A binder at this site has to satisfy several kinds of chemistry within a small area: hydrophobic side chains on helices, acidic and basic groups close together, and glycine-rich loops that offer little besides backbone. The target is a YlxR domain-containing protein from Hyphomicrobium, possibly a single domain of it, and the binder is a nanobody of 125 residues. Every structure and effect described here is a prediction, and none rests on a binding measurement.

Target sequence: MATICVHRAEAASVKIAGQSMSCGSTPVFSDSSLPMEGRFVPGRGIYINHTLMQKQPAAVRMFVFKHECAHKSVGGNELAADCGAAQAGAREKWLTPAGVDTVCKALAGERAGGGYPSGAARCANIRKCYTNSSEKIVFEKSNTQKASGSGHLRSGY

Starting nanobody: QVQLVESGGGSVQAGGSLRLSCAASGRTEDIYAMAWFRQAPGKERENVAVIFLIGGGEYYAESVKGRFTISRDNAKNTVYLQMNSLKPEDTAVYYCAASEGYGFFPLNENSFQYWGQGTQVTVSS

Here is the predicted structure of the unmutated complex.
């Protein structure tokens, strides 16, 4: 394998499921030898195996990337990383309620163990974090529309 | 370039205790999680416990929760498995493993890049 091949190239963003995705300034590496879909390595960046990613539904692929990104902030806390991904998905609008269902389905067979909460516990947390973030976004849009609408309507602030 | 060496295995009667040690050497600054796995005769290897060295956190298989404790000594680059209230079904070869990062799906054998040689634990009734 040529070591100068794009398989290991550092980039600031990556295309996942047709979406250009990034984790701030965190480097993203394409690594076809990685034995998993994605990995966050502290002090280095995010590693993606695109071949393994392609075996997952689009919503799962995007969720996995943001889950790895969240590890930058939350360390090894898997529920917090899932929450970070759900919040990013809501804010950035690539995650829909149907997408959440798809992510939860991908976790449905996962039992607690190996350092991870059960798939059911992760799904419940993802739904809670997604719903809370979606309600906040609607509230923020409503306030912005009221503030910029200007007309006769309530101002409240 | 990480080497893992287990020690502390042996034979004990049911209800007894053992402490396993795993000494890590080489480029240990990149190790993010360490784990104990075990394999009983005729069974698949299973994760027993995980410790995250950066960010913290410890996780246990349901079958050992409350009886086993994983811990670390950063000064010695060593991880321990304290095994209390041992049962005959805990009889297995115990392996130390290390991983350089986190993943979305639960850690399994494929998530760990470095492995020790294993140490036998035998619990007699």
């Amino acid at each position: 394998m040529a070591t100068i091949c794009v398989h290991r190239a550092e980039a600031a963003s990556v295309k996942i499921a047709g979406q250009s995705m990034s984790c701030g300034s965190t480097p993203v590496f394409s690594d076809s030898s990685l034995p998993m879909e994605g990995r966050f390595v502290p002090g280095r960046g995010i590693y993606i195996n695109h071949t393994l990613m392609q075996k997952q539904p689009a919503a799962v692929r995007m969720f996995v990337f943001k889950h790895e990104c969240a590890h930058k902030s939350v360390g090894g806390n898997e529920l917090a990383a899932d929450c970070g991904a759900a919040q990013a998905g809501a804010r950035e609008k690539w995650l829909t309620p149907a997408g959440v269902d798809t992510v939860c389905k991908a976790l449905a067979g996962e039992r607690a163990g190996g350092g991870y909460p059960s798939g059911a516990a992760r799904c419940a947390n993802i739904r809670k974090c997604y719903t809370n973030s979606s309600e906040k976004i609607v509230f923020e849009k409503s306030n912005t529309q009221k503030a910029s609408g200007s007309g006769h309507l309530r101002s409240g602030y | 370039q990480v080497q893992l060496v287990e020690s502390g295995g042996g034979s004990v009667q049911a209800g007894g205790s053992l402490r396993l040690s795993c000494a890590a050497s080489g480029r240990t600054e990149d190790i993010y999680a360490m784990a104990w796995f075990r394999q009983a005769p005729g069974k698949e290897r299973e994760n027993v416990a995980v410790i995250f060295l950066i960010g913290g956190g410890e996780y246990y298989a349901e079958s050992v929760k409350g009886r086993f404790t994983i811990s670390r000594d950063n000064a010695k680059n060593t991880v321990y498995l304290q095994m209390n209230s041992l049962k005959p079904e805990d009889t297995a070869v115990y392996y130390c493993a290390a991983s350089e990062g986190y993943g979305f799906f639960p850690l399994n054998e494929n998530s760990f890049q470095y492995w020790g040689q294993g140490t036998q634990v035998t619990v007699s009734s």

Numbering is sequential along each chain and follows no antibody scheme. Substitutions are always in the binder, and each mutant is compared with the parent, meaning the best design up to that point.

In the starting model, CDR3 makes most of the contacts. Its Tyr102 pairs backbone to backbone with target Phe40, and its Phe104 lies against the target's helical Phe63, Val64 and His67. From CDR1, Asp30 forms a salt bridge with target Arg44, while binder Asn47, Val50 and Tyr59 meet the target loop at Gly114 and Gly115.

Gly101Tyr/Asn108Tyr, both in CDR3, reduces predicted binding. In the parent, Gly101 only grazes the target strand from Arg39 to Val41, and Asn108 has no consistent partner. The mutant cannot be placed reliably, so its contacts are unknown. A ring replacing glycine so near the strand may crowd it, but this pair does not separate the two substitutions.

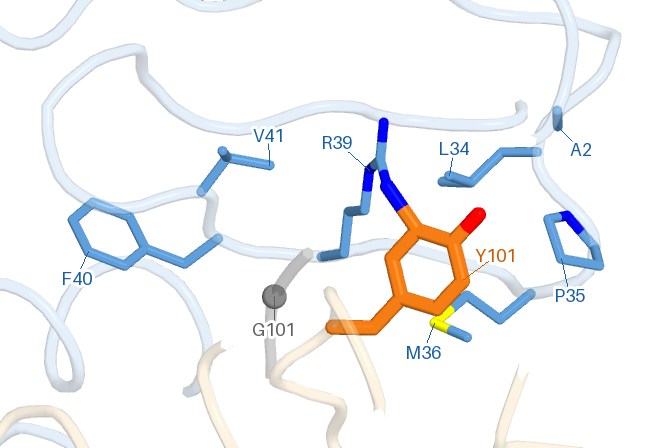
Gly101Tyr near target Arg39, Phe40 and Val41, with the old side chain in gray, the new one in orange and target residues in blue. Each close-up shows one of several predicted models, with close polar atoms joined by dashes; the discussion ignores those that don't recur across predictions.

Phe105Pro, in CDR3, also ranks worse. Phe105 rests against target Glu37 and Gln56 and makes a backbone hydrogen bond to target Tyr116. Proline removes the aromatic ring and the backbone NH and restricts the loop's shape. No dependable complex emerges, which suggests that the loop, with its present neighbouring residues, accommodates this poorly.

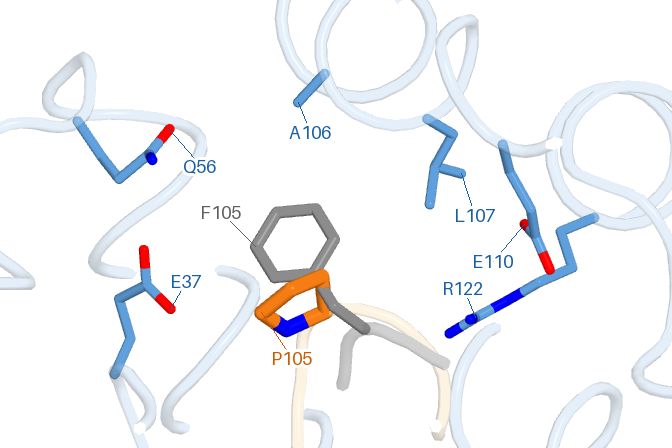
Phe105Pro with target Glu37, Gln56, Glu110 and Arg122.

With Tyr32Val/Asn108Tyr, predicted affinity increases, and this mutant becomes the parent. In CDR1, valine keeps the contact that tyrosine made with target Pro42, so a small nonpolar group appears sufficient there. The longer Tyr108 gains a hydrogen bond to target Glu110 where asparagine had no partner. That bond is a plausible contributor, although neither substitution is tested alone. Since Tyr108 is acceptable here, Gly101Tyr becomes the likelier cause of the earlier loss.

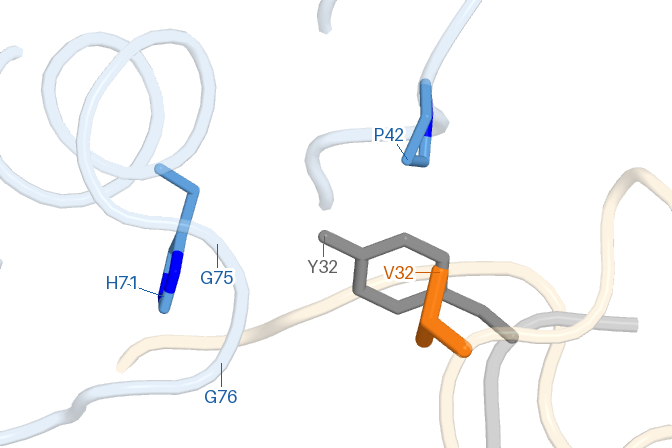
Tyr32Val beside target Pro42, His71, Gly75 and Gly76.

Gly103Ser/Phe105Pro/Pro106Phe/Leu107Arg rewrites the middle of CDR3 and is predicted to boost binding greatly. The nanobody shifts on the target. Ser103 keeps glycine's backbone bonds to target His67 and Tyr116 and adds contact with target Met36 and Arg39. Pro105 lies against target Tyr116 and bonds through its backbone to target Arg122. Phe106 leaves proline's place at that tyrosine and takes over target Glu37 and Gln56, formerly the partners of Phe105, while also reaching target Val60 and Ala106. Arg107 gives up leucine's contacts with target Gly114 and Tyr116 to lie along target Glu110, though near the like charge of target Arg111.

Elsewhere, binder Asp30 and Glu100 settle against the target's strands, and CDR2 loses some contacts. All four substitutions are carried forward, with no way to divide the credit. The proline that was unfavorable alone may suit this loop because the aromatic ring has moved one position along.

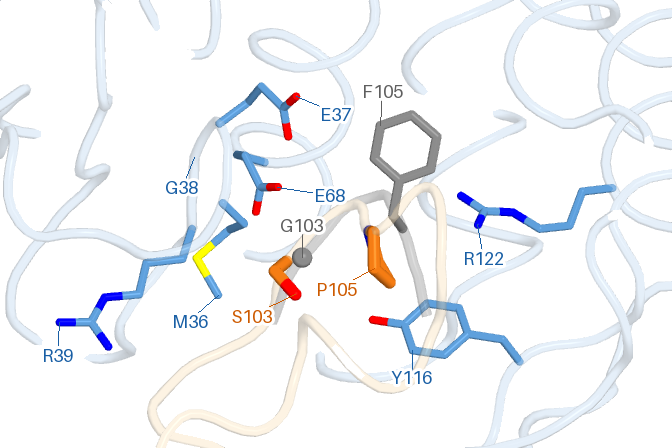
Gly103Ser and Phe105Pro among target Met36, Glu37, Arg39, Tyr116 and Arg122.

Ala33Lys, in CDR1, improves predicted binding and is kept. Alanine makes no lasting contact, whereas lysine is long enough to hydrogen bond to the backbone of target Gly114. A glycine loop leaves its carbonyls exposed, so a flexible donor is a reasonable match. Binder Phe52 also gains contact with target Gly115, while binder Asn47 no longer rests against target Gly114.

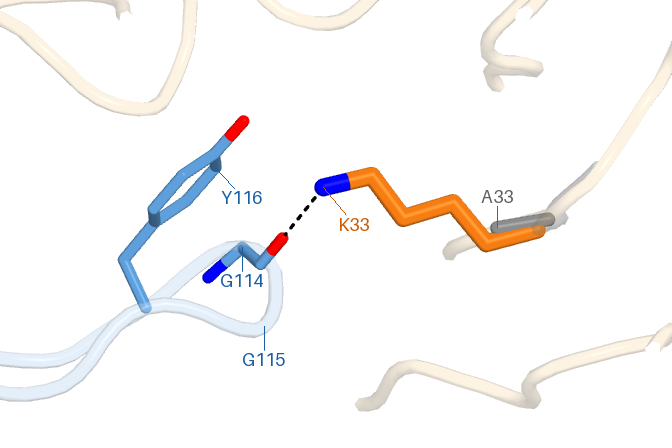
Ala33Lys beside target Gly114, Gly115 and Tyr116.

Predicted affinity is lower for Phe112Trp, in CDR3. Both rings lie against target Gly114, but with tryptophan the Lys33 hydrogen bond and the Phe52 contact just gained disappear, and binder Glu100 packs less against target Arg39. Contacts gained by binder Asn47 and Gln113 evidently do not compensate. The larger ring probably disturbs the fit around the glycine loop.

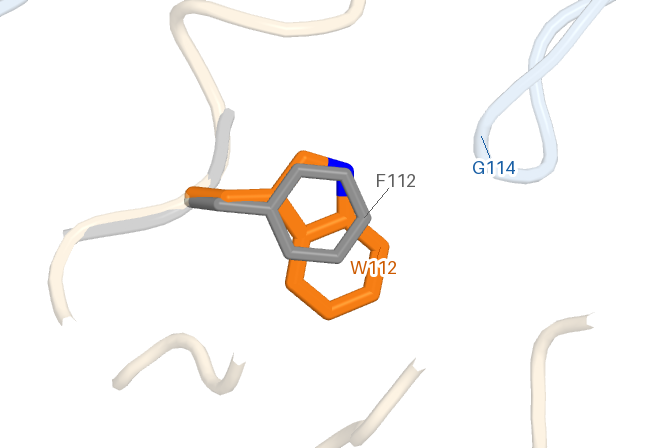
Phe112Trp next to target Gly114.

Asp30Ser/Pro105Tyr ranks worse than the parent. Serine gives up the salt bridge to target Arg44 and the contact with target Val41. Tyr105 trades proline's contact with target Tyr116 for target Glu37 and Glu110, plus a hydrogen bond to target Gln56. Binder Glu100 moves its salt bridge from target Arg39 to Arg44, and the Lys33 hydrogen bond is lost. Either substitution could be responsible, and the tyrosine's new contacts are not enough to rescue the pair.

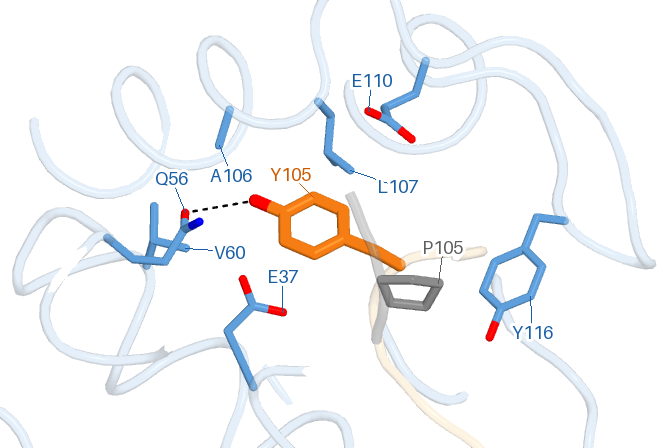
Pro105Tyr with target Glu37, Gln56, Glu110 and Tyr116.

Arg107Tyr sharply diminishes predicted binding. In this parent, Arg107 forms a salt bridge with target Glu110, while the neutral tyrosine only brushes target Gly109 and Glu110. The loss spreads along the loop, as binder Tyr108 drops its backbone bond to that glutamate and Ser103 leaves target Arg39. Both the missing charge and a poor fit for the ring may contribute.

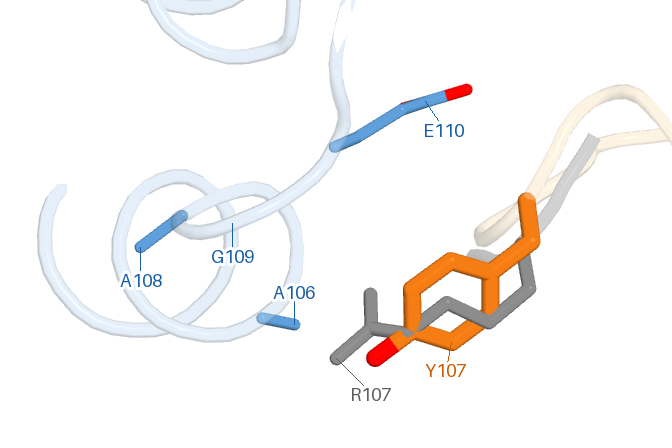
Arg107Tyr near target Ala106, Gly109 and Glu110.

Predicted affinity is higher with Phe106Pro/Asn110Arg, which becomes the new parent. Position 106 returns to its original proline, leaving target Glu37, Gln56 and Val60 and resting on target Ala106, Leu107 and Glu110. Where asparagine hardly reached target Pro35 and Met36, Arg110 hydrogen bonds to the backbone of the first, lies along the second and forms a salt bridge with target Glu37. The two substitutions may cooperate, with the ring vacating an acidic residue that arginine suits better. Binder Phe104 gains a backbone bond to target Arg122, although it, Pro105 and Tyr108 each give up another contact.

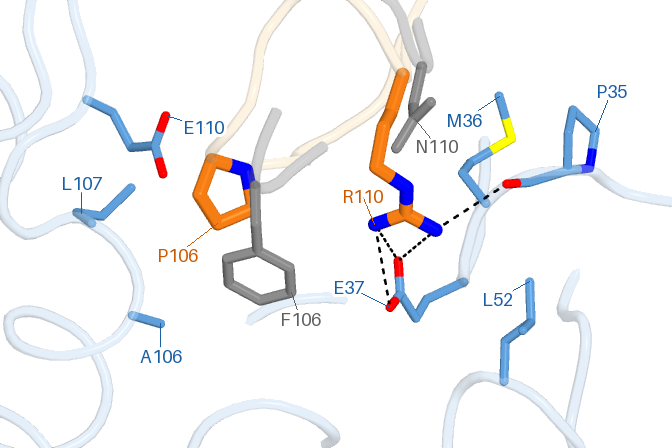
Phe106Pro and Asn110Arg with target Pro35, Met36, Glu37, Ala106, Leu107 and Glu110.

Tyr59Leu, in CDR2, leaves predicted binding essentially unchanged, and the parent stays. Tyr59 by now has no regular partner. Leucine reaches target Gly115, but binder Phe52 loses its contact with the same residue, so one nonpolar contact seems simply to replace another.

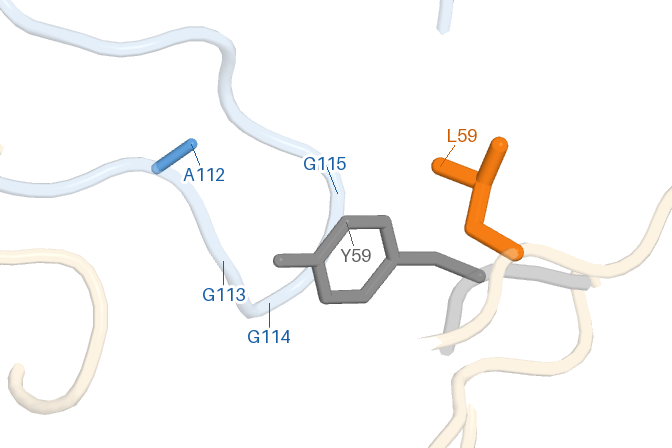
Tyr59Leu beside the target loop from Ala112 to Gly115.

With Glu100Lys, in CDR3, predicted affinity decreases steeply. Glu100 engages target Arg39 through a salt bridge, side-chain packing and a backbone hydrogen bond. Lysine would set a positive charge against that arginine. The mutant has no trustworthy model, but replacing attraction with repulsion is the natural reading.

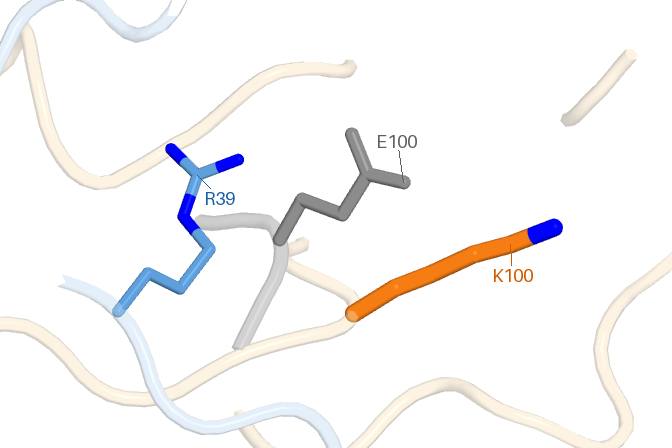
Glu100Lys and target Arg39.

Tyr59Thr/Phe104Thr/Ser111Lys/Gln113Trp ranks far worse. In the parent, Phe104 sits among target Phe63, Val64, His67 and Arg122, Ser111 touches target Tyr116, and Gln113 lies against target Pro35 and Met36, while Tyr59 is free. The mutant's placement is too uncertain to read. Threonine is much too small to replace the Phe104 ring, making it a strong suspect, but the bulkier residues at 111 and 113 could also interfere.

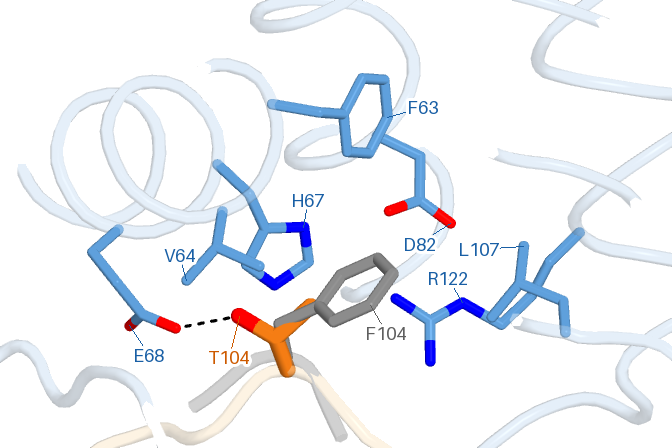
Phe104Thr among target Phe63, Val64, His67, Glu68 and Arg122.

Predicted binding is reduced by Arg107Gly. In the current parent the arginine makes only glancing contact with target Glu110, as does glycine, so direct contacts do not explain the result. Nearby, binder Phe104 and Pro105 lose their backbone bonds to target Arg122 and Pro106 leaves target Ala106, although the first two regain some packing. Arginine may help hold the loop in shape, a role that neither flexible glycine nor the earlier tyrosine would seem to fill.

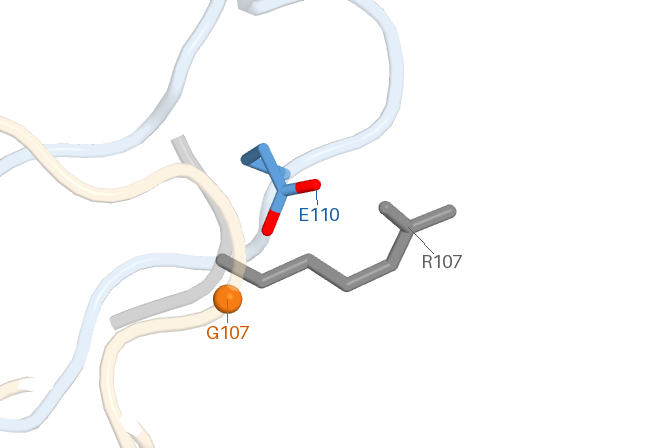
Arg107Gly near target Glu110.

Glu100Leu/Phe112Lys lowers predicted affinity by a wide margin. Leucine cannot form the salt bridge with target Arg39, and lysine removes the flat ring that lies on target Gly114. No reliable arrangement is found for the complex. The result agrees with the earlier losses at both positions without showing which matters more.

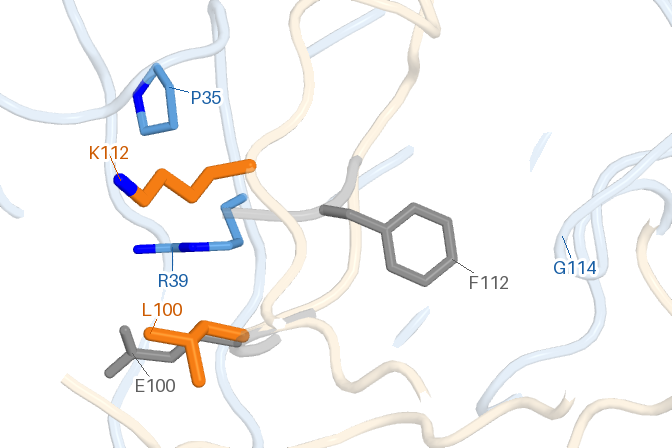
Glu100Leu and Phe112Lys with target Pro35, Arg39 and Gly114.

Tyr59Asn/Glu109Trp ranks about level with the parent and is not adopted. Neither original residue holds a steady contact. Asn59 makes none either, and Trp109, in CDR3, only skims target Glu110 and Arg111. Both positions appear peripheral enough to accept quite different side chains.

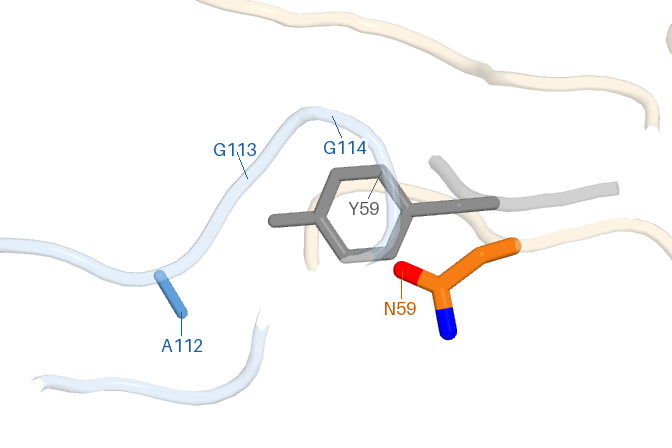
Tyr59Asn near target Ala112, Gly113 and Gly114.

Tyr102His is predicted to diminish binding severely. Tyr102 pairs its backbone with target Phe40 and spreads its ring over target Pro42, His71, Gly75 and Gly76. Histidine could in principle make the same backbone bond, yet the mutant yields no credible complex. Its smaller, more polar ring probably covers this surface too poorly to hold the loop in place.

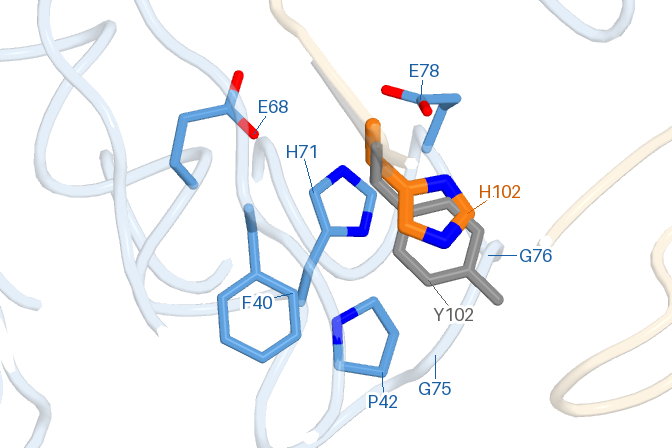
Tyr102His among target Phe40, Pro42, His71, Gly75 and Gly76.

For Asp30Ser/Gly101Phe, predicted affinity is much lower. Ser30 loses aspartate's hold on target Val41 and Arg44. Phe101 reaches target Met36, Arg39 and Val41, far more than glycine touched, but binder Glu100 loses its backbone bond to that arginine. The salt bridge from binder Glu29 to target Arg44 and the Lys33 hydrogen bond also vanish. The ring may wedge the binder away from the strand, consistent with the Gly101Tyr mutant, though the lost acid could share the blame.

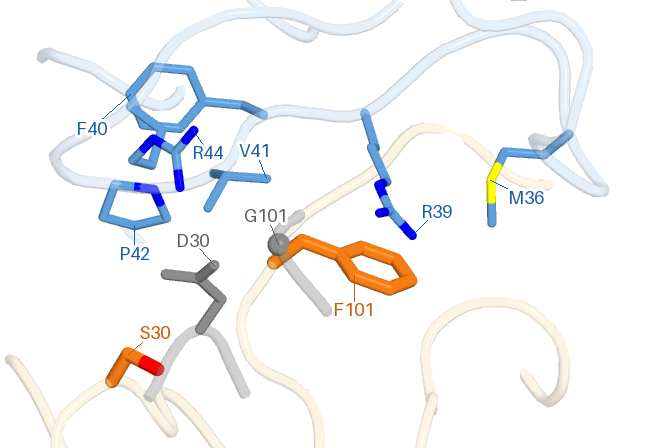
Gly101Phe and Asp30Ser with target Met36, Arg39, Val41 and Arg44.

Tyr59Phe/Phe104His greatly reduces predicted binding. Tyr59 has no steady partner, whereas Phe104 occupies the patch at target Phe63, Val64 and His67 and bonds through its backbone to target Glu68 and Arg122. The mutant cannot be positioned with any certainty. Because position 59 tolerates leucine and asparagine, the likelier cause is the polar histidine, which, like threonine, would match this largely nonpolar patch poorly.

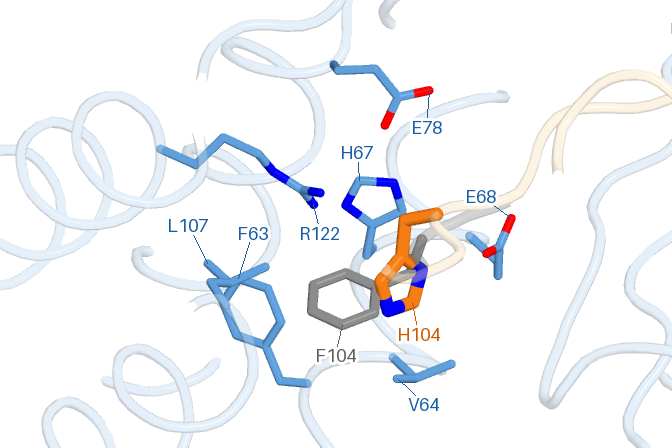
Phe104His among target Phe63, Val64, His67, Glu68 and Arg122.

The best design overall is the parent established by Phe106Pro/Asn110Arg. It differs from the start by Tyr32Val/Ala33Lys/Gly103Ser/Phe105Pro/Leu107Arg/Asn108Tyr/Asn110Arg, ranks far better, and has a confidently predicted interface.

Its sequence: QVQLVESGGGSVQAGGSLRLSCAASGRTEDIVKMAWFRQAPGKERENVAVIFLIGGGEYYAESVKGRFTISRDNAKNTVYLQMNSLKPEDTAVYYCAASEGYSFPPRYERSFQYWGQGTQVTVSS

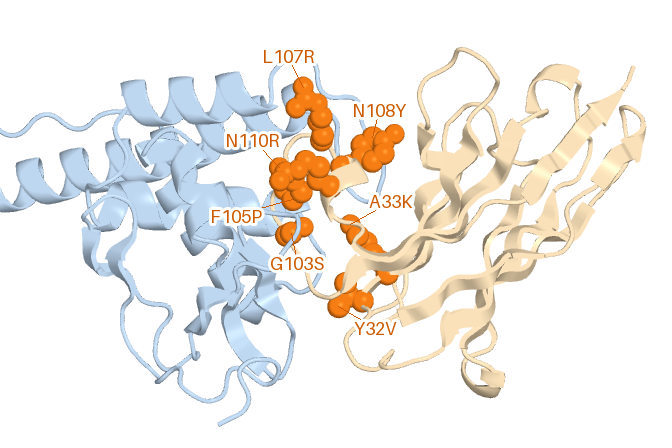
The whole final complex, with the target in pale blue, the binder in pale orange and the side chains that differ from the start as orange spheres.

The predictions favor a CDR3 built around two aromatic residues: Tyr102 across target Pro42, His71 and the adjoining glycines, and Phe104 against target Phe63, Val64 and His67. They favor complementary charges around this core, with Glu100 facing target Arg39, Glu29 and Asp30 facing target Arg44, and Arg110 facing target Glu37. The best loop also keeps Gly101, Ser103, Pro105, Pro106 and Arg107, of which only the arginine is tested alone in its new setting. Along the target loop from Arg111 to Tyr116, the models favor a long hydrogen-bond donor at binder position 33 and the flat rings of Tyr108 and Phe112.

The predictions argue against smaller polar residues at binder positions 102 and 104, a positive charge at 100, tryptophan at 112, and tyrosine or glycine at 107. Bulk at 101 and loss of the acid at 30 or 100 also look unfavorable, although that evidence comes mostly from combined substitutions. Binder positions 59 and 109 appear to leave room for variation, with no predicted gain from the replacements tried.